The site on type-4 uracil-DNA glycosylase posed a mixed chemical problem: a binder had to cover exposed proline and aromatic rings while accommodating the charged side chains around them, many of them arginines. The starting point was a helical minibinder of 79 residues. Every statement about binding here came from a prediction, and the structures too were computed rather than measured.

Target sequence: MSTRKPAPPAHDESGRPEAPARETPQIEPGQQPKRLDDCRRCALWAHATQAVGGVGPKHAPIMMVGEQPGDKEDQLGKPFVGPAGELLDDALKEAGVARHDVYVTNAVKHFKWEPRGRRRMHKTPAQREIDACHYWLERELACVGPRVIVALGATALKALLEDRDARLQAVVGKVLEHGGRHVVPTYHPSFALRAPDEATRERAYAAIVAALREAGKLARREAARESDA

Starting binder, the first parent sequence: MRKEEILRRMREFLRELEREGISEEVAEAFREFERLLSRRGDRFTDSRVASIFGEFLFQGPEGAERDALFRFLEFLKER

Modelled complex:
Amino acid sequence: MSTRKPAPPAHDESGRPEAPARETPQIEPGQQPKRLDDCRRCALWAHATQAVGGVGPKHAPIMMVGEQPGDKEDQLGKPFVGPAGELLDDALKEAGVARHDVYVTNAVKHFKWEPRGRRRMHKTPAQREIDACHYWLERELACVGPRVIVALGATALKALLEDRDARLQAVVGKVLEHGGRHVVPTYHPSFALRAPDEATRERAYAAIVAALREAGKLARREAARESDA
Amino acid sequence: MRKEEILRRMREFLRELEREGISEEVAEAFREFERLLSRRGDRFTDSRVASIFGEFLFQGPEGAERDALFRFLEFLKER
């Protein structure tokens, strides 16, 4: 089956990013994309530059799942290469978690945005977009096989628990068990970056560091169990 | 800034959001924020408003609720 892929819109004549357009065609029932680059399971592909997949070791002990690509990630085709990625790298270093132990991805693989002046401002993915894109997240979970997953924000948590009603605030600071894996929920780095004051930013950042420390501890514990088996 | 002014700006912002289709969850988040402001006094510095906002952002709003609150904060700064 051939699929037709329109060019992503760039900018109008004034330099403003174009607003998300109306609904795009759905893929035919029973046909599932073989490649992320060809995915049209939801409408977000039509206004994103490209799909952005996960990066990291083939069999990482820790997987970190964010929400969606940001503006820079959409342009560069790599997750967490913008300011949120920089904060995450700082948090990993402070937590003592090696970057090479971590596979990084997002629950939603296409940037969802609206124009704000000359900027493309991200929008929270709708549940239908999360559900549609779970097709890829499930494949990443199966292929990478992490025993420990860090959920960075509510969108990631809902995707990982397959529960549209999951509330991040109810579980931050805890370790959940789902699908034979440890799930460690925390705030998304963008929450810290958008914080209205320093105290809010510091609290959110500290929570992220604490979650990463817990993830590292769990990963070491799981590695020890596998050695004894 | 006086509490009444913040609330007036919030009602103005919410009227714009209602044109976009506002969920009950978003509406309830703003009612909860109003209740928080009412417990904190009648006059606020910019740094105090930011602090109250920051405190509230940890109390439960997520997703679209949080996005709307961040948009409102930016709306307030454009005075």
């Amino acid at each position: 089956m051939s699929t037709r892929k329109p060019a992503p819109p760039a900018h109008d004549e004034s330099g403003r990013p174009e607003a998300p357009a109306r609904e795009t065609p759905q893929i035919e029932p029973g046909q599932q994309p073989k490649r992320l680059d060809d995915c049209r399971r939801c409408a977000l592909w039509a206004h994103a530059t490209q799909a952005v997949g996960g990066v990291g070791p083939k069999h990482a002990p820790i997987m970190m799942v964010g929400e969606q690509p940001g503006d820079k990630e959409d342009q560069l085709g790599k997750p967490f290469v913008g300011p949120a990625g920089e904060l995450l790298d700082d948090a990993l270093k402070e937590a003592g978690v090696a970057r090479h132990d971590v596979y990084v991805t997002n629950a939603v693989k296409h940037f969802k945005w609206e124009p704000r002046g000359r900027r493309r401002m991200h929008k929270t993915p709708a549940q239908r977009e999360i559900d549609a894109c779970h097709y890829w997240l499930e494949r990443e979970l199966a292929c990478v096989g992490p025993r420990v997953i860090v959920a960075l924000g509510a969108t990631a948590l809902k995707a990982l628990l397959e529960d549209r009603d999951a509330r991040l605030q109810a579980v931050v600071g805890k370790v959940l068990e789902h699908g034979g894996r440890h799930v460690v929920p925390t705030y998304h780095p963008s929450f810290a970056l958008r914080a209205p004051d320093e105290a809010t930013r510091e609290r959110a950042y500290a929570a992220i560091v604490a979650a990463l420390r817990e993830a590292g501890k769990l990963a070491r514990r799981e590695a020890a169990r596998e050695s004894d088996a | 800034m006086r509490k009444e002014e913040i609330l007036r700006r919030m009602r103005e912002f919410l009227r714009e959001l209602e044109r976009e289709g506002i969920s009950e969850e978003v509406a309830e988040a703003f009612r909860e924020f109003e209740r928080l402001l009412s417990r904190r006094g009648d006059r606020f510095t910019d740094s105090r408003v930011a602090s109250i906002f920051g405190e509230f952002l940890f109390q439960g709003p997520e997703g679209a609720e949080r996005d709307a609150l961040f948009r409102f904060l930016e709306f307030l700064k454009e005075r």

The first mutant was Asp67His, in helix 4 of the binder. The aspartate had made a hydrogen bond to target Thr124 and a salt bridge to target Arg194. After this swap, the predicted affinity for the target was far lower. The binder could no longer be placed reliably, so the histidine's contacts were unknown. A bulkier, mostly neutral ring probably could not replace a carboxylate linking two parts of the site. The parent sequence kept Asp67.

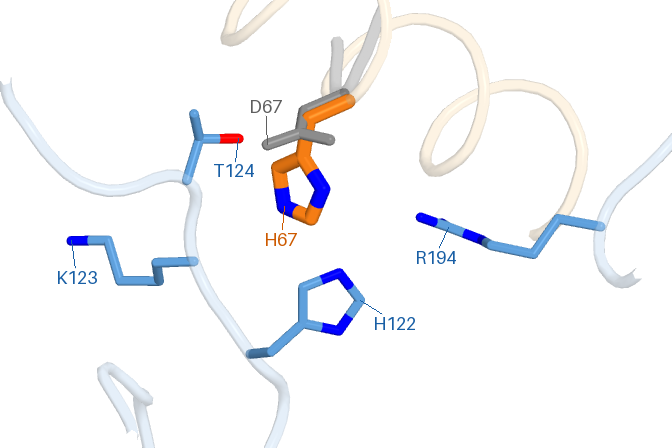
Asp67His, with the old side chain in gray, the new one in orange, and target His122, Lys123, Thr124 and Arg194 in blue. Only one of the repeated predictions is pictured each time, with dashes for its possible hydrogen bonds; the discussion ignores those that don't recur across predictions.

Phe58Met changed a helix 3 residue that lay against target Tyr187, Phe191, Thr200, Arg203 and Ala204, with its backbone hydrogen-bonded to target Gln169. Carrying this swap, the binder formed a modelled interaction stronger than that of the parent sequence. Methionine had the same partners, so the contacts alone did not explain the gain; its flexible chain may have fitted the pocket more comfortably than a rigid ring. This mutant became the parent sequence.

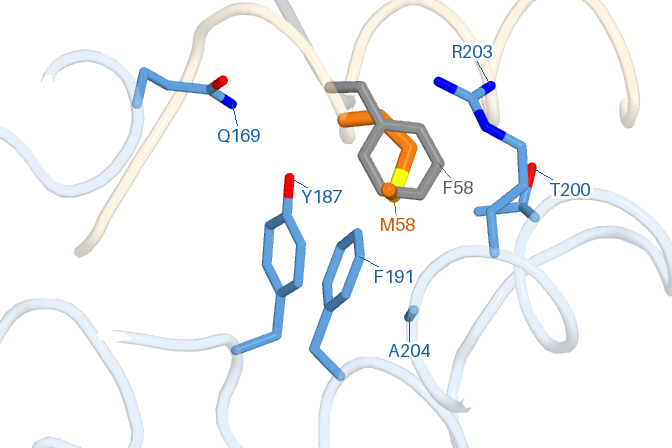
Phe58Met among target Gln169, Tyr187, Phe191, Thr200, Arg203 and Ala204.

The next mutant combined Arg48Glu in helix 3 with Arg66Gln in helix 4. Arg48 had no lasting contact with the target, while Arg66 rested on target Phe191. Adding the pair was predicted to make binding tighter. Glu48 also lacked a regular partner, and Gln66 still met Phe191. Lowering the binder's positive charge plausibly suited this arginine-rich site, although neither swap could be credited separately. Both joined Met58 in the parent sequence.

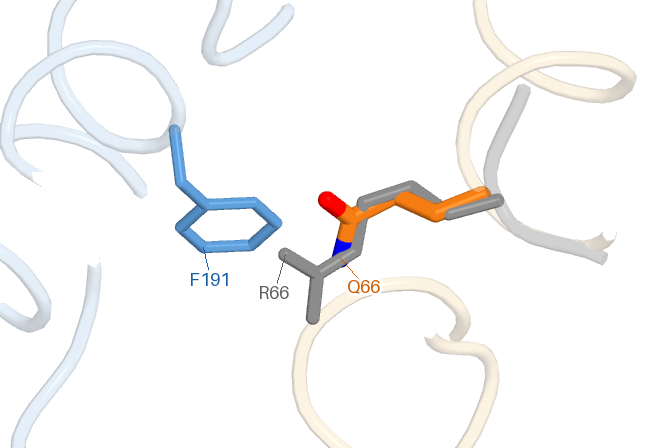
Arg66Gln beside target Phe191.

Gly54Ala added a methyl group in helix 3, where the glycine had only grazed target Pro196, Asp197 and Thr200. This mutant's predicted engagement with the target faded. Alanine pressed against Pro196 and Thr200, which suggested that even a small side chain hindered the close approach of the helix. The glycine was retained.

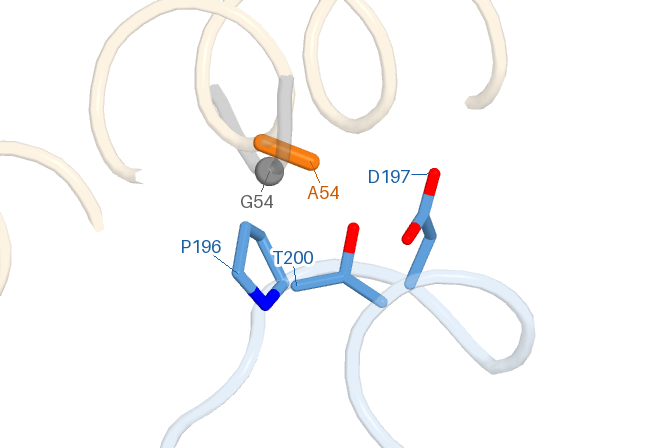
Gly54Ala with target Pro196, Asp197 and Thr200.

Glu24Arg reversed a charge in helix 2, at a position with no consistent target partner. With this swap, binding was expected to stay about level with the parent sequence. The arginine found no stable partner either, which probably explained the indifference, and it was not adopted.

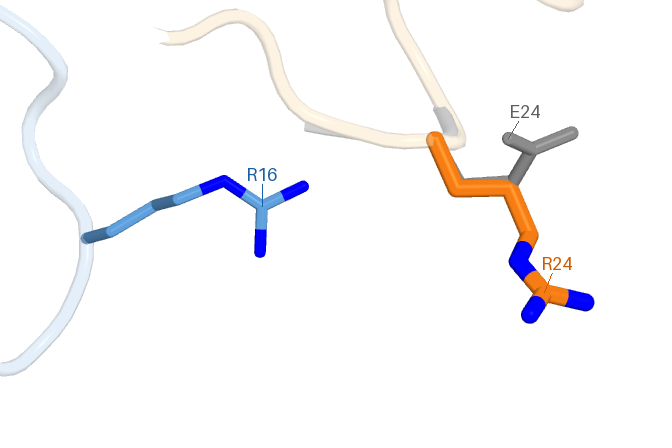
Glu24Arg with target Arg16.

Glu28Arg made the same reversal a turn farther along helix 2, again outside the interface. Computed binding was essentially unaffected. Arg28 stayed clear of the target, and the result argued against the binder's net charge being decisive by itself. The parent sequence stood.

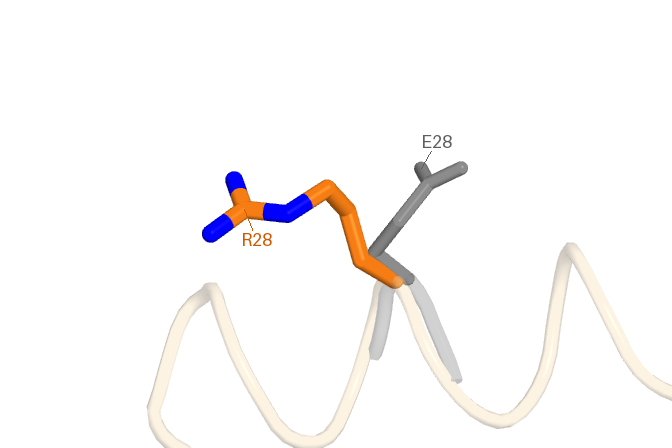
Glu28Arg, with no target residue near enough to draw.

Glu25Ser in helix 2 was paired with Leu73Phe in helix 4. Glu25 had no regular target contact, whereas Leu73 leaned on target Pro196. After both swaps, the predicted affinity was about the same. Ser25 remained unengaged and Phe73 still reached Pro196, but binder Asp67 lost its hydrogen bonds to target Thr124. The larger ring appeared to be tolerated in this pairing, without a net benefit, and neither swap was kept.

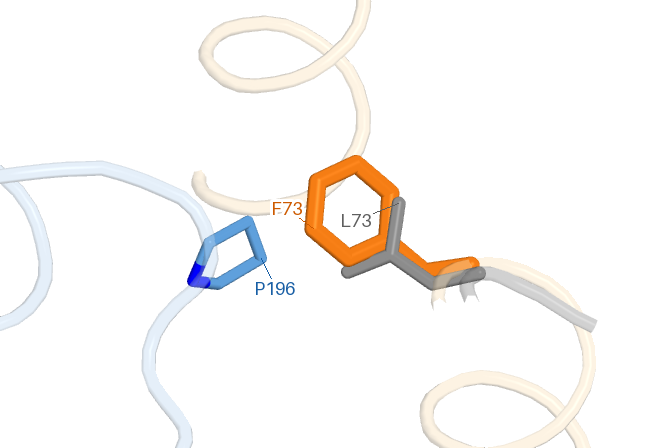
Leu73Phe next to target Pro196.

Ser38Asn altered another helix 2 residue that lay off the interface. Carrying it, the binder formed a predicted interaction that roughly matched that of the parent sequence. Asparagine likewise made no persistent contact, so exchanging one small polar group for another presumably mattered little. Ser38 stayed.

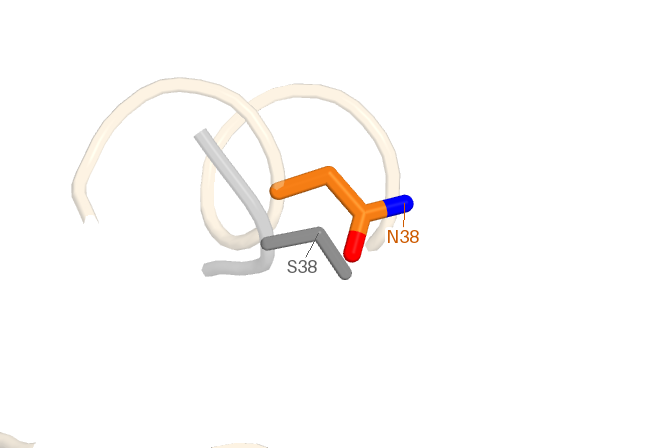
Ser38Asn, with no target residue within drawing distance.

Ser38Asn was then combined with Gln59Met in helix 3, where the glutamine had just brushed target Gln169. Adding these swaps was expected to make binding little different. Asn38 again had no partner, and Met59 only skimmed Gln169, probably burying too little surface to profit from its hydrophobicity. The parent sequence was unchanged.

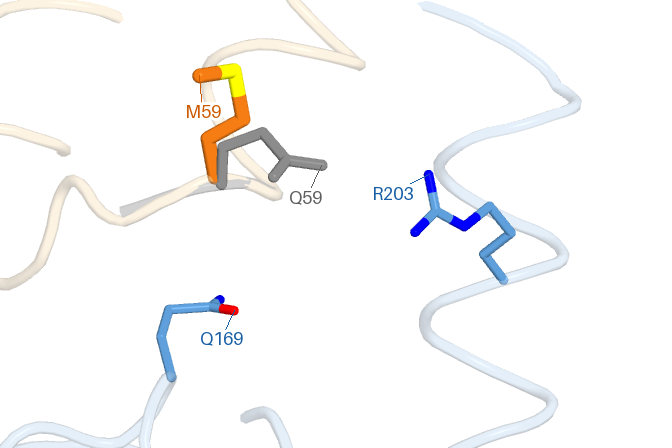
Gln59Met with target Gln169 and Arg203.

Phe70Ile replaced a helix 4 ring that sat against target Phe191 and Arg194. The mutant's modelled engagement with the target weakened. Isoleucine reached Arg194 but not Phe191. Elsewhere, binder Asp67 lost its hydrogen bond to the backbone of target Thr124, while binder Met58 recovered a backbone hydrogen bond to target Gln169 that the current parent sequence lacked. The shorter, branched side chain probably could not substitute for contact between two aromatic rings, and Phe70 was retained.

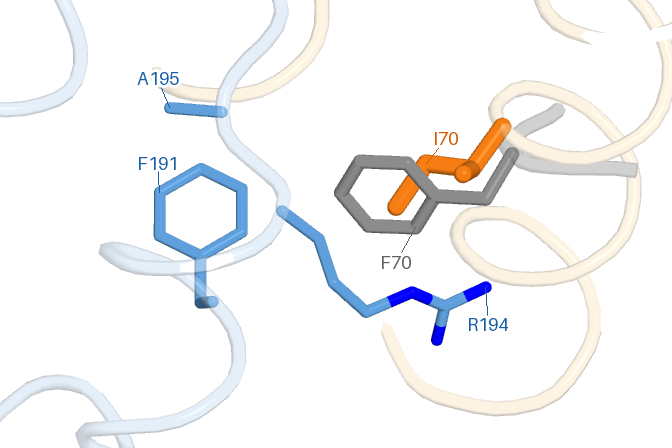
Phe70Ile with target Phe191, Arg194 and Ala195.

Ser51Asp and Phe53Val came together in helix 3. Ser51 had made glancing contact with target Asp197, and Phe53 had lain against target Pro196. With this pair, binding was expected to decrease relative to the parent sequence. Asp51 put a negative charge close to Asp197, while Val53 still touched Pro196. Repulsion between carboxylates, thinner cover over the proline, or both could have been responsible. Both swaps were dropped.

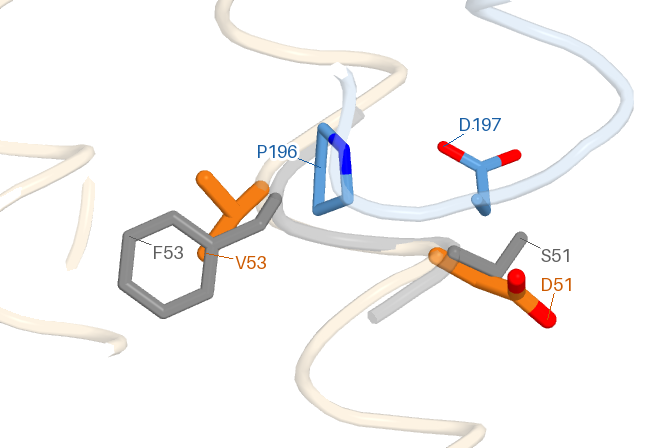
Ser51Asp and Phe53Val with target Pro196 and Asp197.

Glu4Ala in helix 1 and Phe75Tyr in helix 4 changed two residues without a settled target contact. Predicted binding was largely unaffected. Neither new side chain engaged the target. A salt bridge between binder Glu74 and target Arg116 disappeared, hinting that this ion pair contributed little. Neither swap was carried forward.

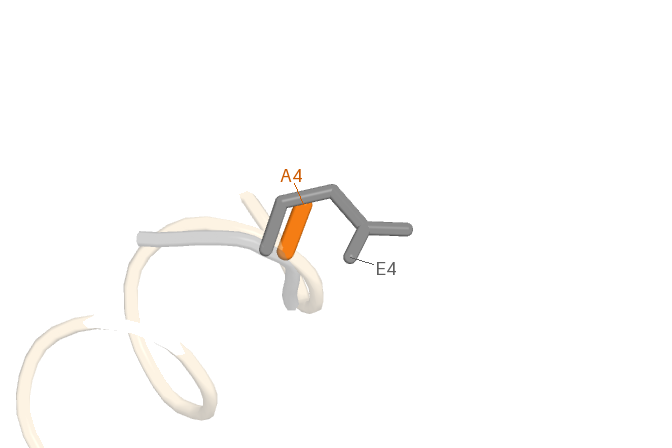
Glu4Ala, with no target residue close enough to show.

Gly54Ser and Phe70Leu revisited the glycine that skirted target Pro196, Asp197 and Thr200 and the ring that met target Phe191 and Arg194. After these swaps, the computed affinity was far lower. Ser54 pressed on Pro196 and Thr200 and hydrogen-bonded to Asp197 and Thr200, while Leu70 touched Arg194 and Pro196 but missed Phe191. Binder Ala64 gained contact with target Thr124, but binder Gly63 and Asp67 each lost a hydrogen bond to that residue, and binder Met58 parted from target Arg203. Crowding at position 54 and loss of the ring may have shifted the binder, though their shares could not be separated. The mutant was set aside.

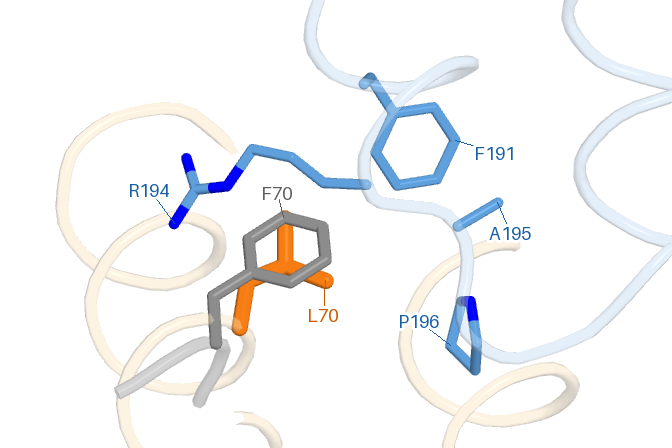
Phe70Leu with target Phe191, Arg194, Ala195 and Pro196.

Gly54Thr, at that same lightly contacting glycine, was paired with Ala64Thr in helix 4, where alanine had scarcely reached target Thr124. Carrying both, the binder formed a predicted interaction far weaker than that of the parent sequence. Thr54 lay against target Thr200 and hydrogen-bonded to it and to target Asp197, while Thr64 remained marginal. Neither swap was isolated, but the result fitted the alanine and serine mutants: position 54 seemed short of room, even for side chains offering hydrogen bonds. The parent sequence was kept.

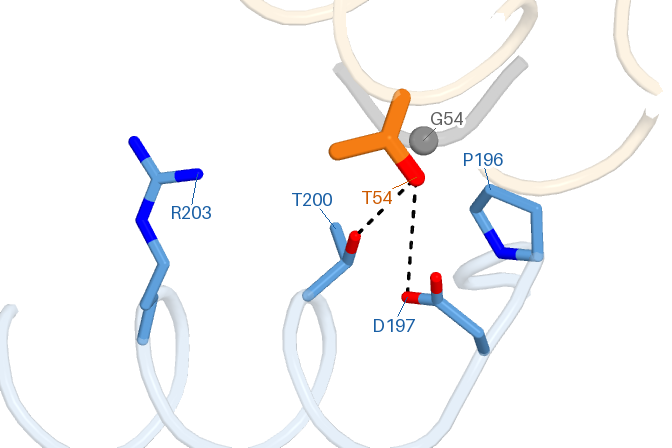
Gly54Thr with target Pro196, Asp197, Thr200 and Arg203.

Ala50Ile enlarged a helix 3 residue whose methyl group rested on target Pro196. This mutant's predicted engagement with the target diminished. Isoleucine touched target Pro196 and Asp197, but binder Phe53 lost its contact with the proline. The added bulk probably displaced a useful neighbour, and the swap was not taken up.

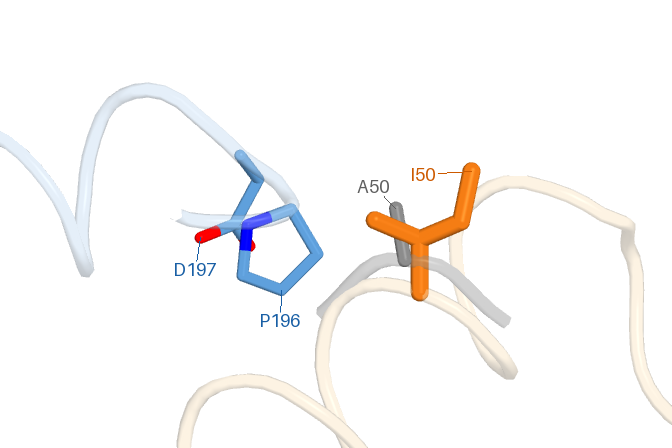
Ala50Ile beside target Pro196 and Asp197.

The best design overall carried Arg48Glu, Phe58Met and Arg66Gln, and its predicted binding was far better than that of the starting binder, with a confidently modelled interface.

Final binder sequence: MRKEEILRRMREFLRELEREGISEEVAEAFREFERLLSRRGDRFTDSEVASIFGEFLMQGPEGAEQDALFRFLEFLKER

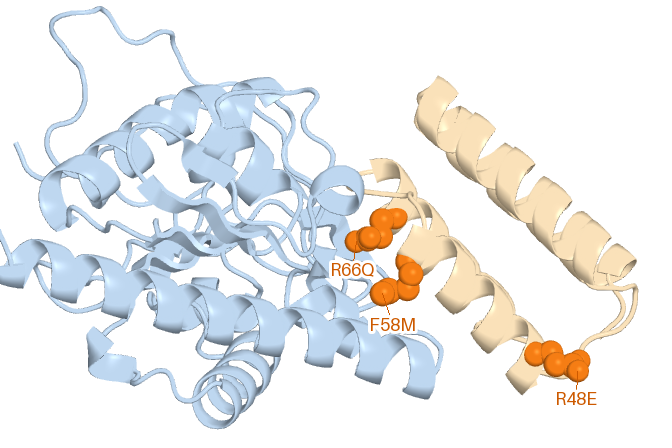
The whole final complex, with the target in pale blue, the binder in pale orange, and the side chains that differ from the start as orange spheres.

Taken together, the predictions favored a close-fitting hydrophobic face bordered by polar anchors. Binder Ala50, Phe53, Leu57 and Leu73 surrounded target Pro196, while binder Leu57, Met58, Gln66 and Phe70 covered target Phe191. Flexible methionine was preferred to phenylalanine at position 58, an aromatic ring fared best at 70, and small residues suited helix 3, with alanine at 50 and glycine at 54.

Around that face, the predictions favored aspartate at binder position 67 to join target Thr124 and Arg194, and the combination of Glu48 and Gln66 over two arginines. Binder Gly60, Glu62 and Glu65 held the target stretch from Arg167 to Gln169, although no swap tested them. Mutants confined to positions off the interface offered no predicted gain. The changes to avoid were histidine at 67, added bulk at 50 or 54, loss of the ring at 70 and, less certainly, an acid at 51 facing target Asp197 or a smaller side chain at 53.